# Editing a nanobody against the TrpR-like protein YerC/YecD

The target is the TrpR-like protein YerC/YecD from Clostridia.

Target sequence: MTKERFPDSAMRTLFAAILALETEAECQAFFTDLCTMSELKSLSQRLMVAALLRQQRTYGEITEATGVSAATISRVSRAMNYGEEGYQLILDRLVGCEVEKDAEIK

Starting nanobody, numbered sequentially along the chain: QVQLQESGGGLVQAGGSLRLSCAASGTISSIFRDGWYRQAPGKERELVAGIFDWGVPFYADSVKSRFTISRDNAKNTVYLQMNSLKPEDTAVYYCAALSSEHRIRVYWGQGTQVTVSS

Predicted complex (target, then binder):
């Protein structure tokens, strides 16, 4: 009867694990163990599609650039328009209005 | 460690063109995004254009359609072609490389002055 609400404790543990990663090598090791190569490729493709949609590229242009199906592009577009704004959050950080100006860490 | 070497700045009349170059060396395998920023006197540094490692460019609205960023992977060099220059584009232009080797790190070039006279 008692169903845990999203996110449940297992999902919170997964999020904490991701937040604990500090290097690209650590990310590669963890995601390679966690995911199939097909799953990892799919995840990276969806992020690429989100970036292209934000640059206002058409579905045709995105298909030509990435090889990703129109169905996948539509799914990403819906998440960007009606979802939790996770794509927008991370793309803002990666595109770089918020660039760390950190000379201390080199 | 990443070292960035910029070139191509200078003085140009309004409507003219310049091409900036930024050559990267060192531990460049983790660079996932290159870009150009600029800072005019009395203003904050702002993004001008960037390009992701997979080849996708992006631009500030103020330079869209006039500036083109590109990358020569064989030379590890990023270019900014600046056309239809305006006095408002006058600034020091900085090359930046974002590395994912240890979280996100930014490496900066020394800056190159671009001056657009009317």
């Amino acid at each position: 009867m008692t169903k845990e609400r999203f996110p449940d404790s297992a999902m919170r543990t997964l999020f904490a694990a991701i937040l604990a990663l500090e290097t690209e090598a650590e990310c590669q090791a963890f995601f390679t163990d966690l995911c199939t190569m097909s799953e990892l490729k799919s995840l990276s493709q969806r992020l690429m599609v989100a970036a292209l949609l934000r640059q206002q590229r058409t579905y045709g242009e995105i298909t030509e650039a990435t090889g990703v199906s129109a169905a996948t592009i539509s799914r990403v577009s819906r998440a960007m328009n009606y979802g939790e704004e996770g794509y927008q959050l991370i793309l803002d950080r990666l595109v770089g209005c918020e660039v760390e100006k950190d000379a201390e860490i080199k | 460690q990443v070292q960035l070497q910029e070139s191509g700045g200078g003085l140009v009349q309004a409507g003219g063109s310049l091409r900036l170059s930024c050559a990267a060396s060192g531990t460049i395998s983790s660079i996932f995004r290159d870009g150009w920023y600029r800072q005019a006197p009395g203003k904050e540094r702002e993004l001008v254009a960037g390009i992701f490692d997979w080849g996708v460019p992006f631009y500030a609205d103020s330079v869209k359609s006039r500036f083109t960023i590109s990358r020569d992977n064989a030379k590890n060099t990023v270019y900014l072609q600046m056309n239809s220059l305006k006095p408002e584009d006058t600034a020091v232009y900085y090359c930046a490389a974002l590395s994912s080797e240890h979280r996100i790190r930014v490496y900066w070039g020394q800056g190159t002055q671009v001056t657009v006279s009317s």

All structures and binding effects described here are computed predictions, not measurements.

## 1. Serine at position 32

The first variant has serine in place of Phe32, a CDR1 residue that rests against the target's Leu94. The prediction is a loss in affinity, and the starting design remains the incumbent. The variant cannot be placed reliably, but a small polar side chain is probably a poor partner for leucine.

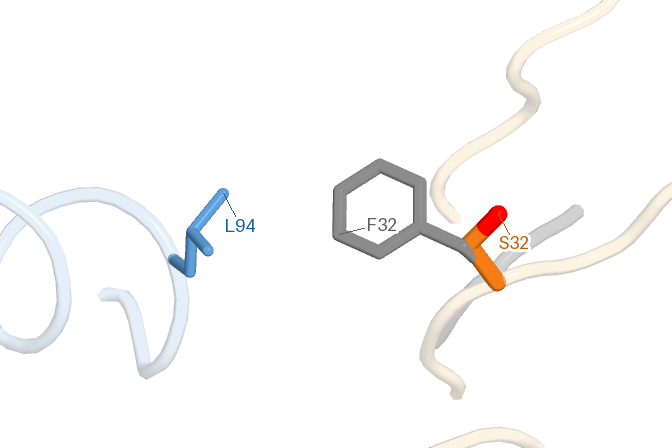
Serine in place of Phe32, laid onto the earlier pose beside Leu94, with the old side chain gray, the new one orange and target residues blue. Dashes in these pictures mark polar contacts in a single prediction; only those that persist from model to model count as bonds in the text.

## 2. Isoleucine at position 32

Here isoleucine stands in place of Phe32, again opposite the target's Leu94. Predicted binding improves, and this variant becomes the incumbent. Ile32 only grazes Leu94. Elsewhere, the binder's Arg103 gains a hydrogen bond to the target's Leu19 backbone, while its Arg33 loses one to the Val95 backbone. A smaller side chain that stays nonpolar may let the loops settle differently.

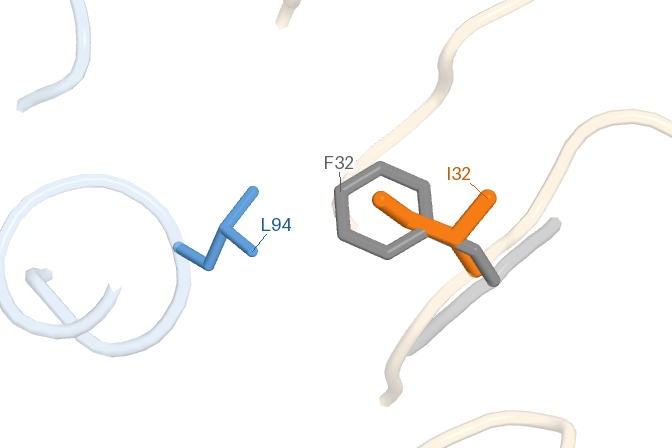
Isoleucine in place of Phe32, with the target's Leu94.

## 3. Asparagine at 59 and valine at 103

This variant has asparagine in place of Tyr59 in CDR2 and valine in place of Arg103 in CDR3. Tyr59 hydrogen-bonds through its backbone to the target's Gln55. Arg103 bonds to the target's Leu19 backbone, lies against Glu22 and pairs with it backbone to backbone. Grafting both edits onto the incumbent greatly loosens its predicted grip. No dependable pose emerges. Valine lacks arginine's reach and charge, but this variant cannot separate the two edits.

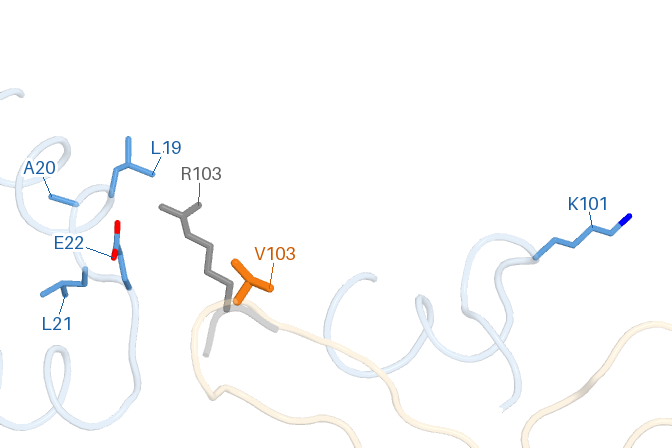
Valine in place of Arg103, with the target's Leu19 to Glu22 and Lys101.

## 4. Arginine at position 98

The edit is arginine in place of Leu98, a CDR3 residue lying against the target's Leu94 and Val99. With it, the binder is predicted to grip far worse, and the incumbent stays. The binding pose becomes uncertain. With the present neighbouring residues, a long, charged side chain may be unable to replace leucine's nonpolar contacts.

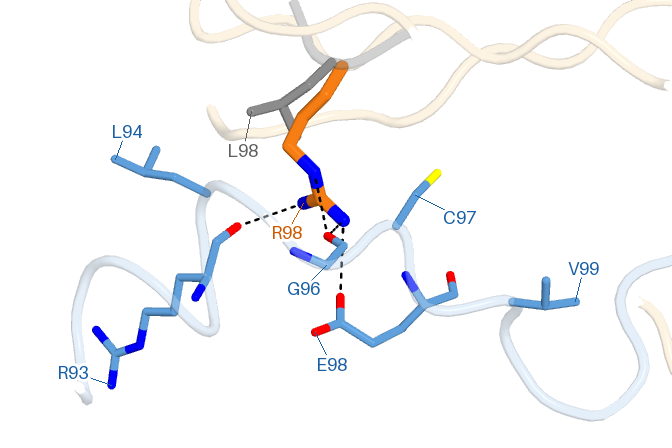
Arginine in place of Leu98, with the target's Arg93, Leu94 and Gly96 to Val99.

## 5. Tyrosine at 102 and alanine at 105

CDR3 receives tyrosine in place of His102, which brushes the target's Glu22 and Thr23, and alanine in place of Arg105, which has no lasting target contact. The pair gives a computed loss in affinity and is dropped. Tyr102 leans on Thr23, and Ala105 has no stable partner. The binder's Arg103 no longer lies against Glu22, which may account for the loss, though neither edit can be singled out.

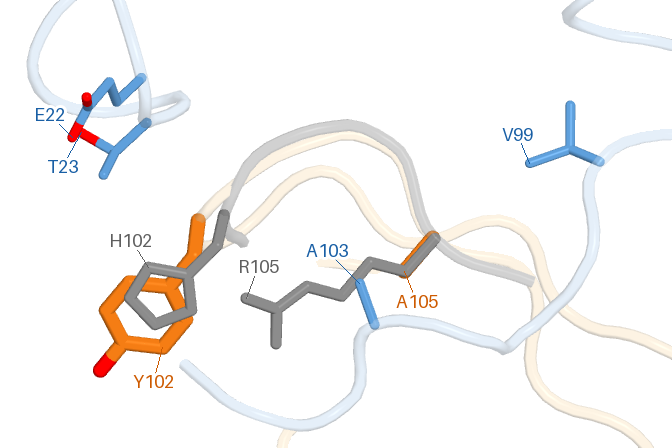
Tyrosine in place of His102 and alanine in place of Arg105, with the target's Glu22, Thr23, Val99 and Ala103.

## 6. Tyrosine at position 105

This variant has only tyrosine in place of Arg105, the residue without a lasting target contact. Predicted binding worsens, so arginine stays. The variant has no reliable pose, and the contacts do not explain the result.

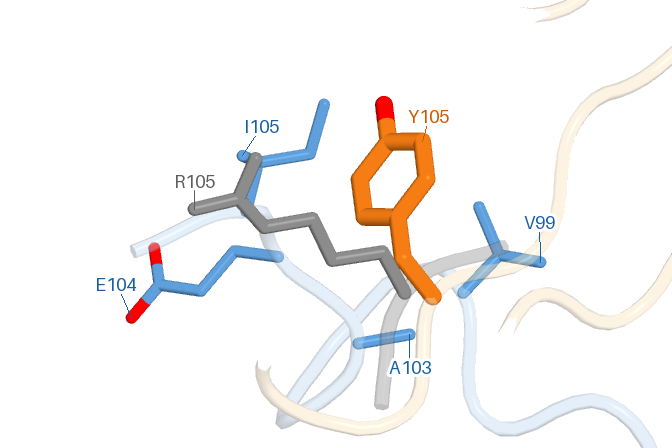
Tyrosine in place of Arg105, with the target's Val99, Ala103, Glu104 and Ile105.

## 7. Tyrosine at position 100

The edit is tyrosine in place of Ser100 in CDR3. The serine holds the target's Glu24 through both a backbone-to-backbone and a side-chain hydrogen bond. Grafting tyrosine onto the incumbent sharply loosens its modelled grip, and the edit is discarded. The pose is unresolved. Serine's hydroxyl sits close to the main chain, whereas tyrosine's lies beyond a bulky ring, probably too far out to make the same bond.

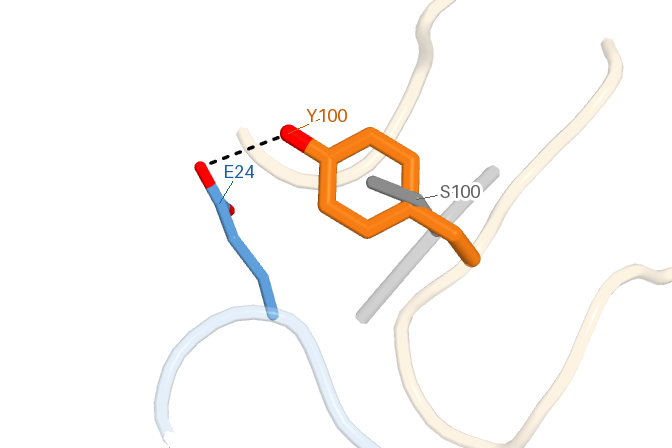
Tyrosine in place of Ser100, with the target's Glu24.

## 8. Serine at position 58

Here serine stands in place of Phe58, whose ring in CDR2 lies against the target's Gln55 and Val95. With serine, the binder is expected to grip worse, and the incumbent is kept. No trustworthy pose is found. The likely cost is the loss of a broad, flat surface spanning two target residues.

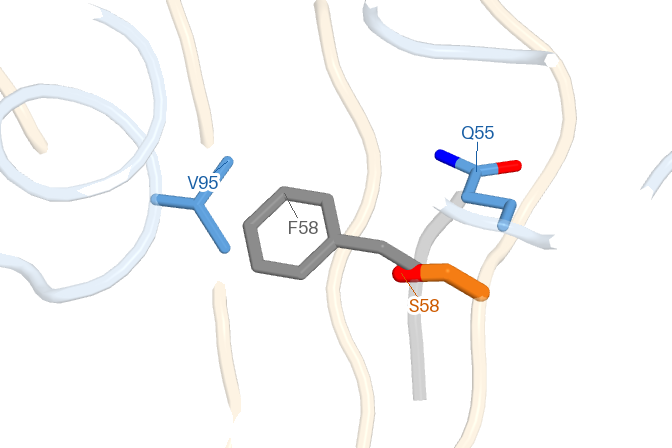
Serine in place of Phe58, with the target's Gln55 and Val95.

## 9. Isoleucine at position 54

The variant has isoleucine in place of Trp54, a CDR2 residue resting on the target's Met48. The calculation gives a loss in affinity, so tryptophan remains. The variant's placement is uncertain. Methionine's flexible, sulfur-containing side chain often sits well against aromatic rings, and isoleucine may be too small to substitute.

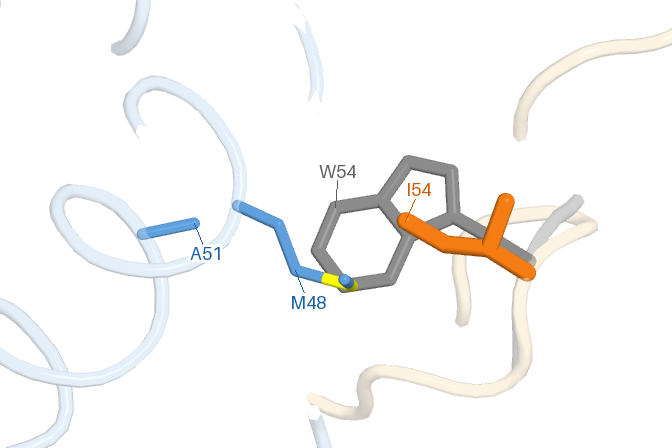
Isoleucine in place of Trp54, with the target's Met48 and Ala51.

## 10. Phenylalanine at 98 and lysine at 103

This variant combines phenylalanine in place of Leu98, which contacts the target's Leu94 and Val99, with lysine in place of Arg103, which engages the target's Leu19 and Glu22. Predicted binding worsens greatly, and neither edit is kept. There is no settled pose. Phenylalanine stays nonpolar but changes shape, and lysine stays positive but lacks arginine's flat hydrogen-bonding group. Either could be responsible.

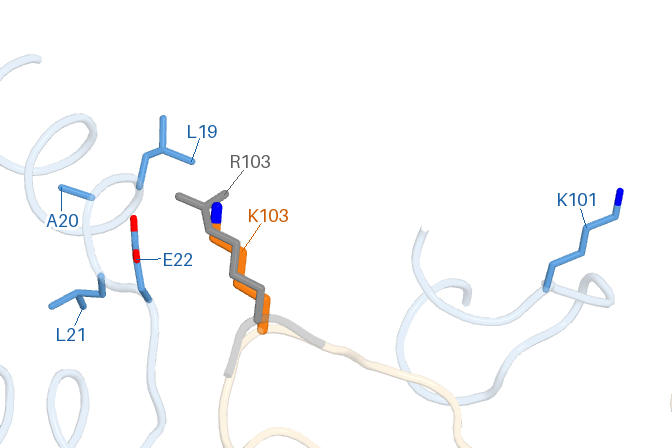
Lysine in place of Arg103, with the target's Leu19 to Glu22 and Lys101.

## 11. Asparagine at position 59

Asparagine in place of Tyr59, whose backbone bonds to the target's Gln55, now appears alone. Grafting it onto the incumbent leaves the predicted grip about the same, and tyrosine is retained. Asn59 only skims Gln55, while the binder's Ser30 gains a hydrogen bond to the target's Glu24, perhaps in compensation. This tolerance points to valine at 103 as the likely cause of the third variant's large loss.

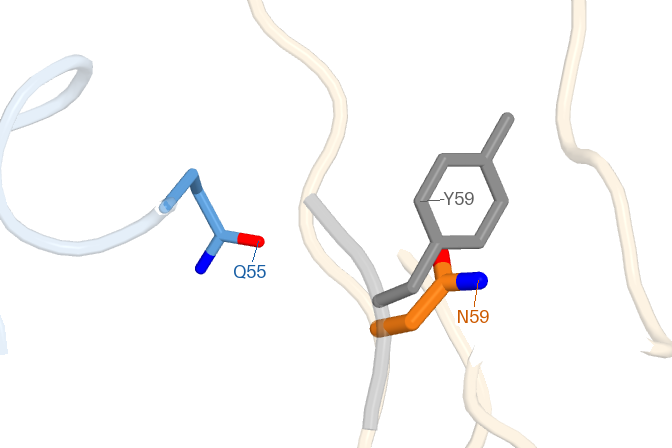
Asparagine in place of Tyr59, with the target's Gln55.

## 12. Asparagine at 33 and tryptophan at 52

The edits are asparagine in place of Arg33 in CDR1 and tryptophan in place of Phe52 in CDR2. In the incumbent, Arg33 hydrogen-bonds to the target's Leu94 backbone and Phe52 touches its Val95. With both edits, the binder is predicted to grip better and becomes the new incumbent.

Asn33 keeps the bond to Leu94, while Trp52 spreads across the target's Ala51, Leu91, Leu94 and Val95. The binder's Ser30 gains a hydrogen bond to Glu24, and the backbone of its Pro57 gains one to the target's Arg57. Fuller coverage of the nonpolar helical patch is a plausible reason, although neither edit is tested alone.

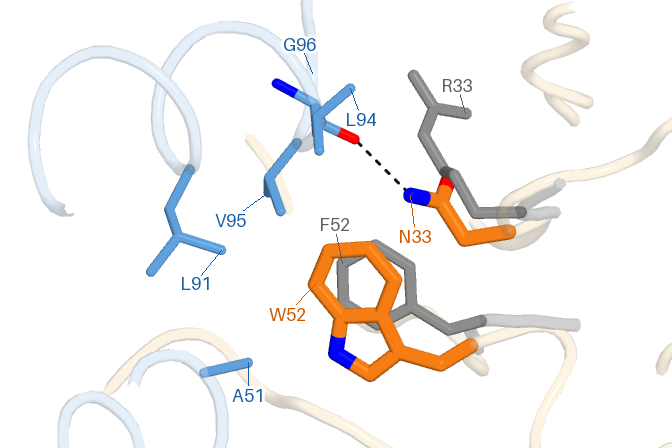
Tryptophan in place of Phe52 and asparagine in place of Arg33, with the target's Ala51, Leu91 and Leu94 to Gly96.

## 13. Tyrosine at position 104

This variant has tyrosine in place of Ile104, a CDR3 residue in light contact with the target's Leu94. The result is a predicted loss in affinity, and the incumbent stands. Tyr104 meets the target's Arg93, Val99 and Asp102 instead. Its ring reaches more residues, but this partly charged surface may be a poor exchange for Leu94.

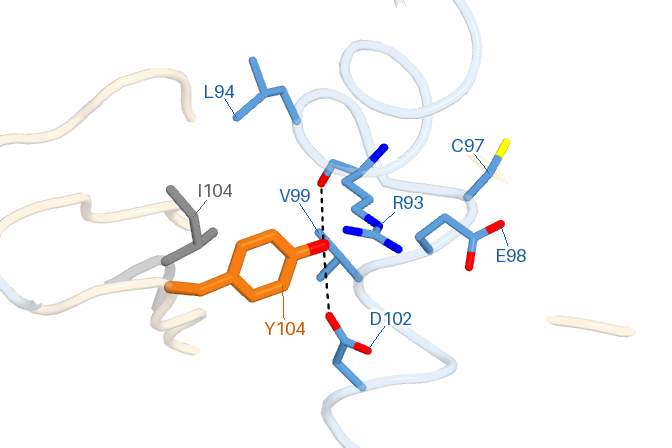
Tyrosine in place of Ile104, with the target's Arg93, Leu94, Cys97 to Val99 and Asp102.

## 14. Leucine at position 58

The edit is leucine in place of Phe58, the ring against the target's Gln55 and Val95. Modelled binding worsens markedly, so phenylalanine stays. The variant cannot be positioned with confidence. Since serine also loses here, the site seems to need the ring's size and flatness, which nonpolar character alone does not supply.

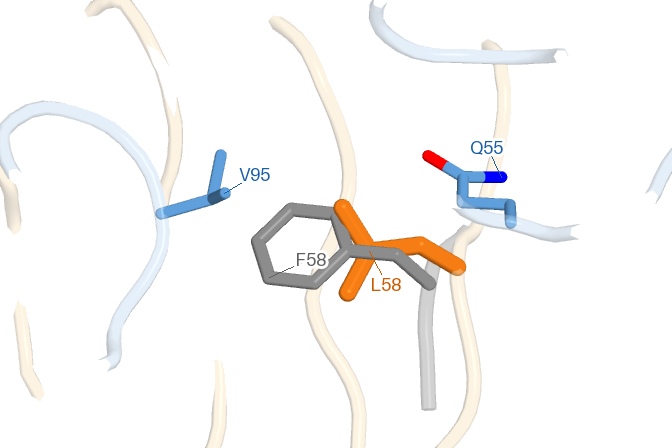
Leucine in place of Phe58, with the target's Gln55 and Val95.

## 15. Arginine at position 98, with Asn33 and Trp52

Arginine in place of Leu98 is tried on the present incumbent, where the leucine contacts the target's Leu94. Grafting it on improves the predicted grip, and the edit is carried forward. Arg98 lies along the target's Val95 and forms a salt bridge with its Glu100. The binder's Ile32 now sits firmly on Leu94, while its Pro57 loses the bond to the target's Arg57.

The same edit gave a large predicted loss in the fourth variant, and the two backgrounds differ only at positions 33 and 52. Removing Arg33 may relieve crowding or repulsion between two arginines, or Trp52 may supply enough nonpolar contact to make leucine dispensable.

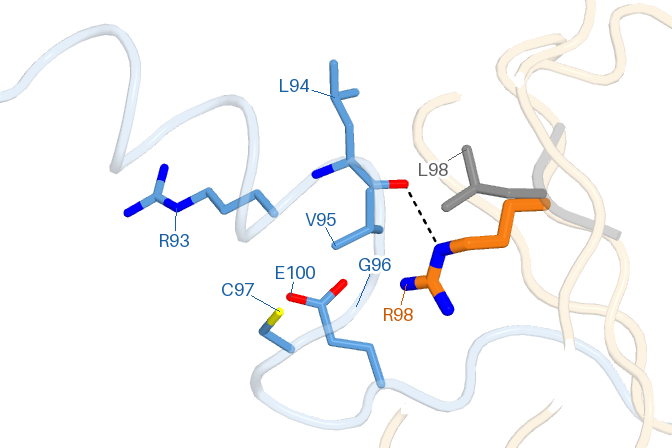
Arginine in place of Leu98, with the target's Arg93 to Cys97 and Glu100.

## 16. Alanine at position 56

This variant has alanine in place of Val56, a CDR2 residue lying against the target's Leu52. With alanine, the binder is predicted to grip better and becomes the incumbent. Ala56 makes only faint contact with Leu52, so the contacts do not explain the gain. A smaller side chain may simply let the loop seat more easily.

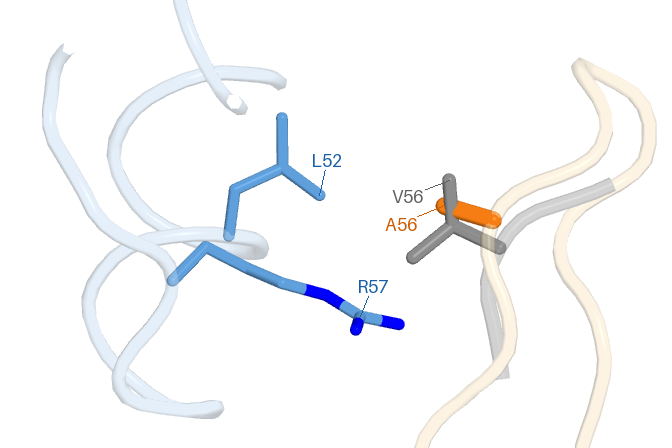
Alanine in place of Val56, with the target's Leu52 and Arg57.

## The best design and what the target favors

The best design carries Ile32, Asn33, Trp52, Ala56 and Arg98. It is predicted to bind far better than the starting nanobody, with moderate confidence in the modelled interface.

Final sequence: QVQLQESGGGLVQAGGSLRLSCAASGTISSIINDGWYRQAPGKERELVAGIWDWGAPFYADSVKSRFTISRDNAKNTVYLQMNSLKPEDTAVYYCAARSSEHRIRVYWGQGTQVTVSS

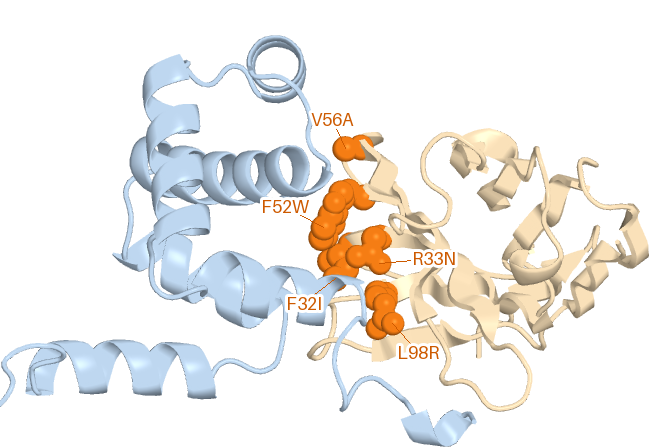
The final complex, with the target pale blue, the binder pale orange and side chains that differ from the start as orange spheres.

The predictions favor aromatic cover for the target's helical patch: Trp52 over Ala51, Leu91, Leu94 and Val95, Trp54 over Met48, Ala51 and Leu52, and Phe58 against Gln55 and Val95. Beside these rings, smaller nonpolar residues fare well, with isoleucine at 32 and 104 against Leu94 and alanine at 56.

Around the target's Glu22 and Glu24, the predictions favor polar residues of particular shapes. The binder's Ser100 hydrogen-bonds to Glu24, and its Arg103 makes a salt bridge with Glu22, each also pairing backbone to backbone. Arginine at 98 is favored only in the background containing Asn33 and Trp52. In the final model it bonds to the target's Val95 backbone, though its salt bridge with Glu100 is no longer seen, and Asn33 bonds to the Leu94 backbone.

The predictions argue against serine at 32, against giving up the rings at 54 and 58, and against tyrosine at 100, 104 or 105. Replacing Arg103 also looks unfavorable, although that evidence comes only from paired edits.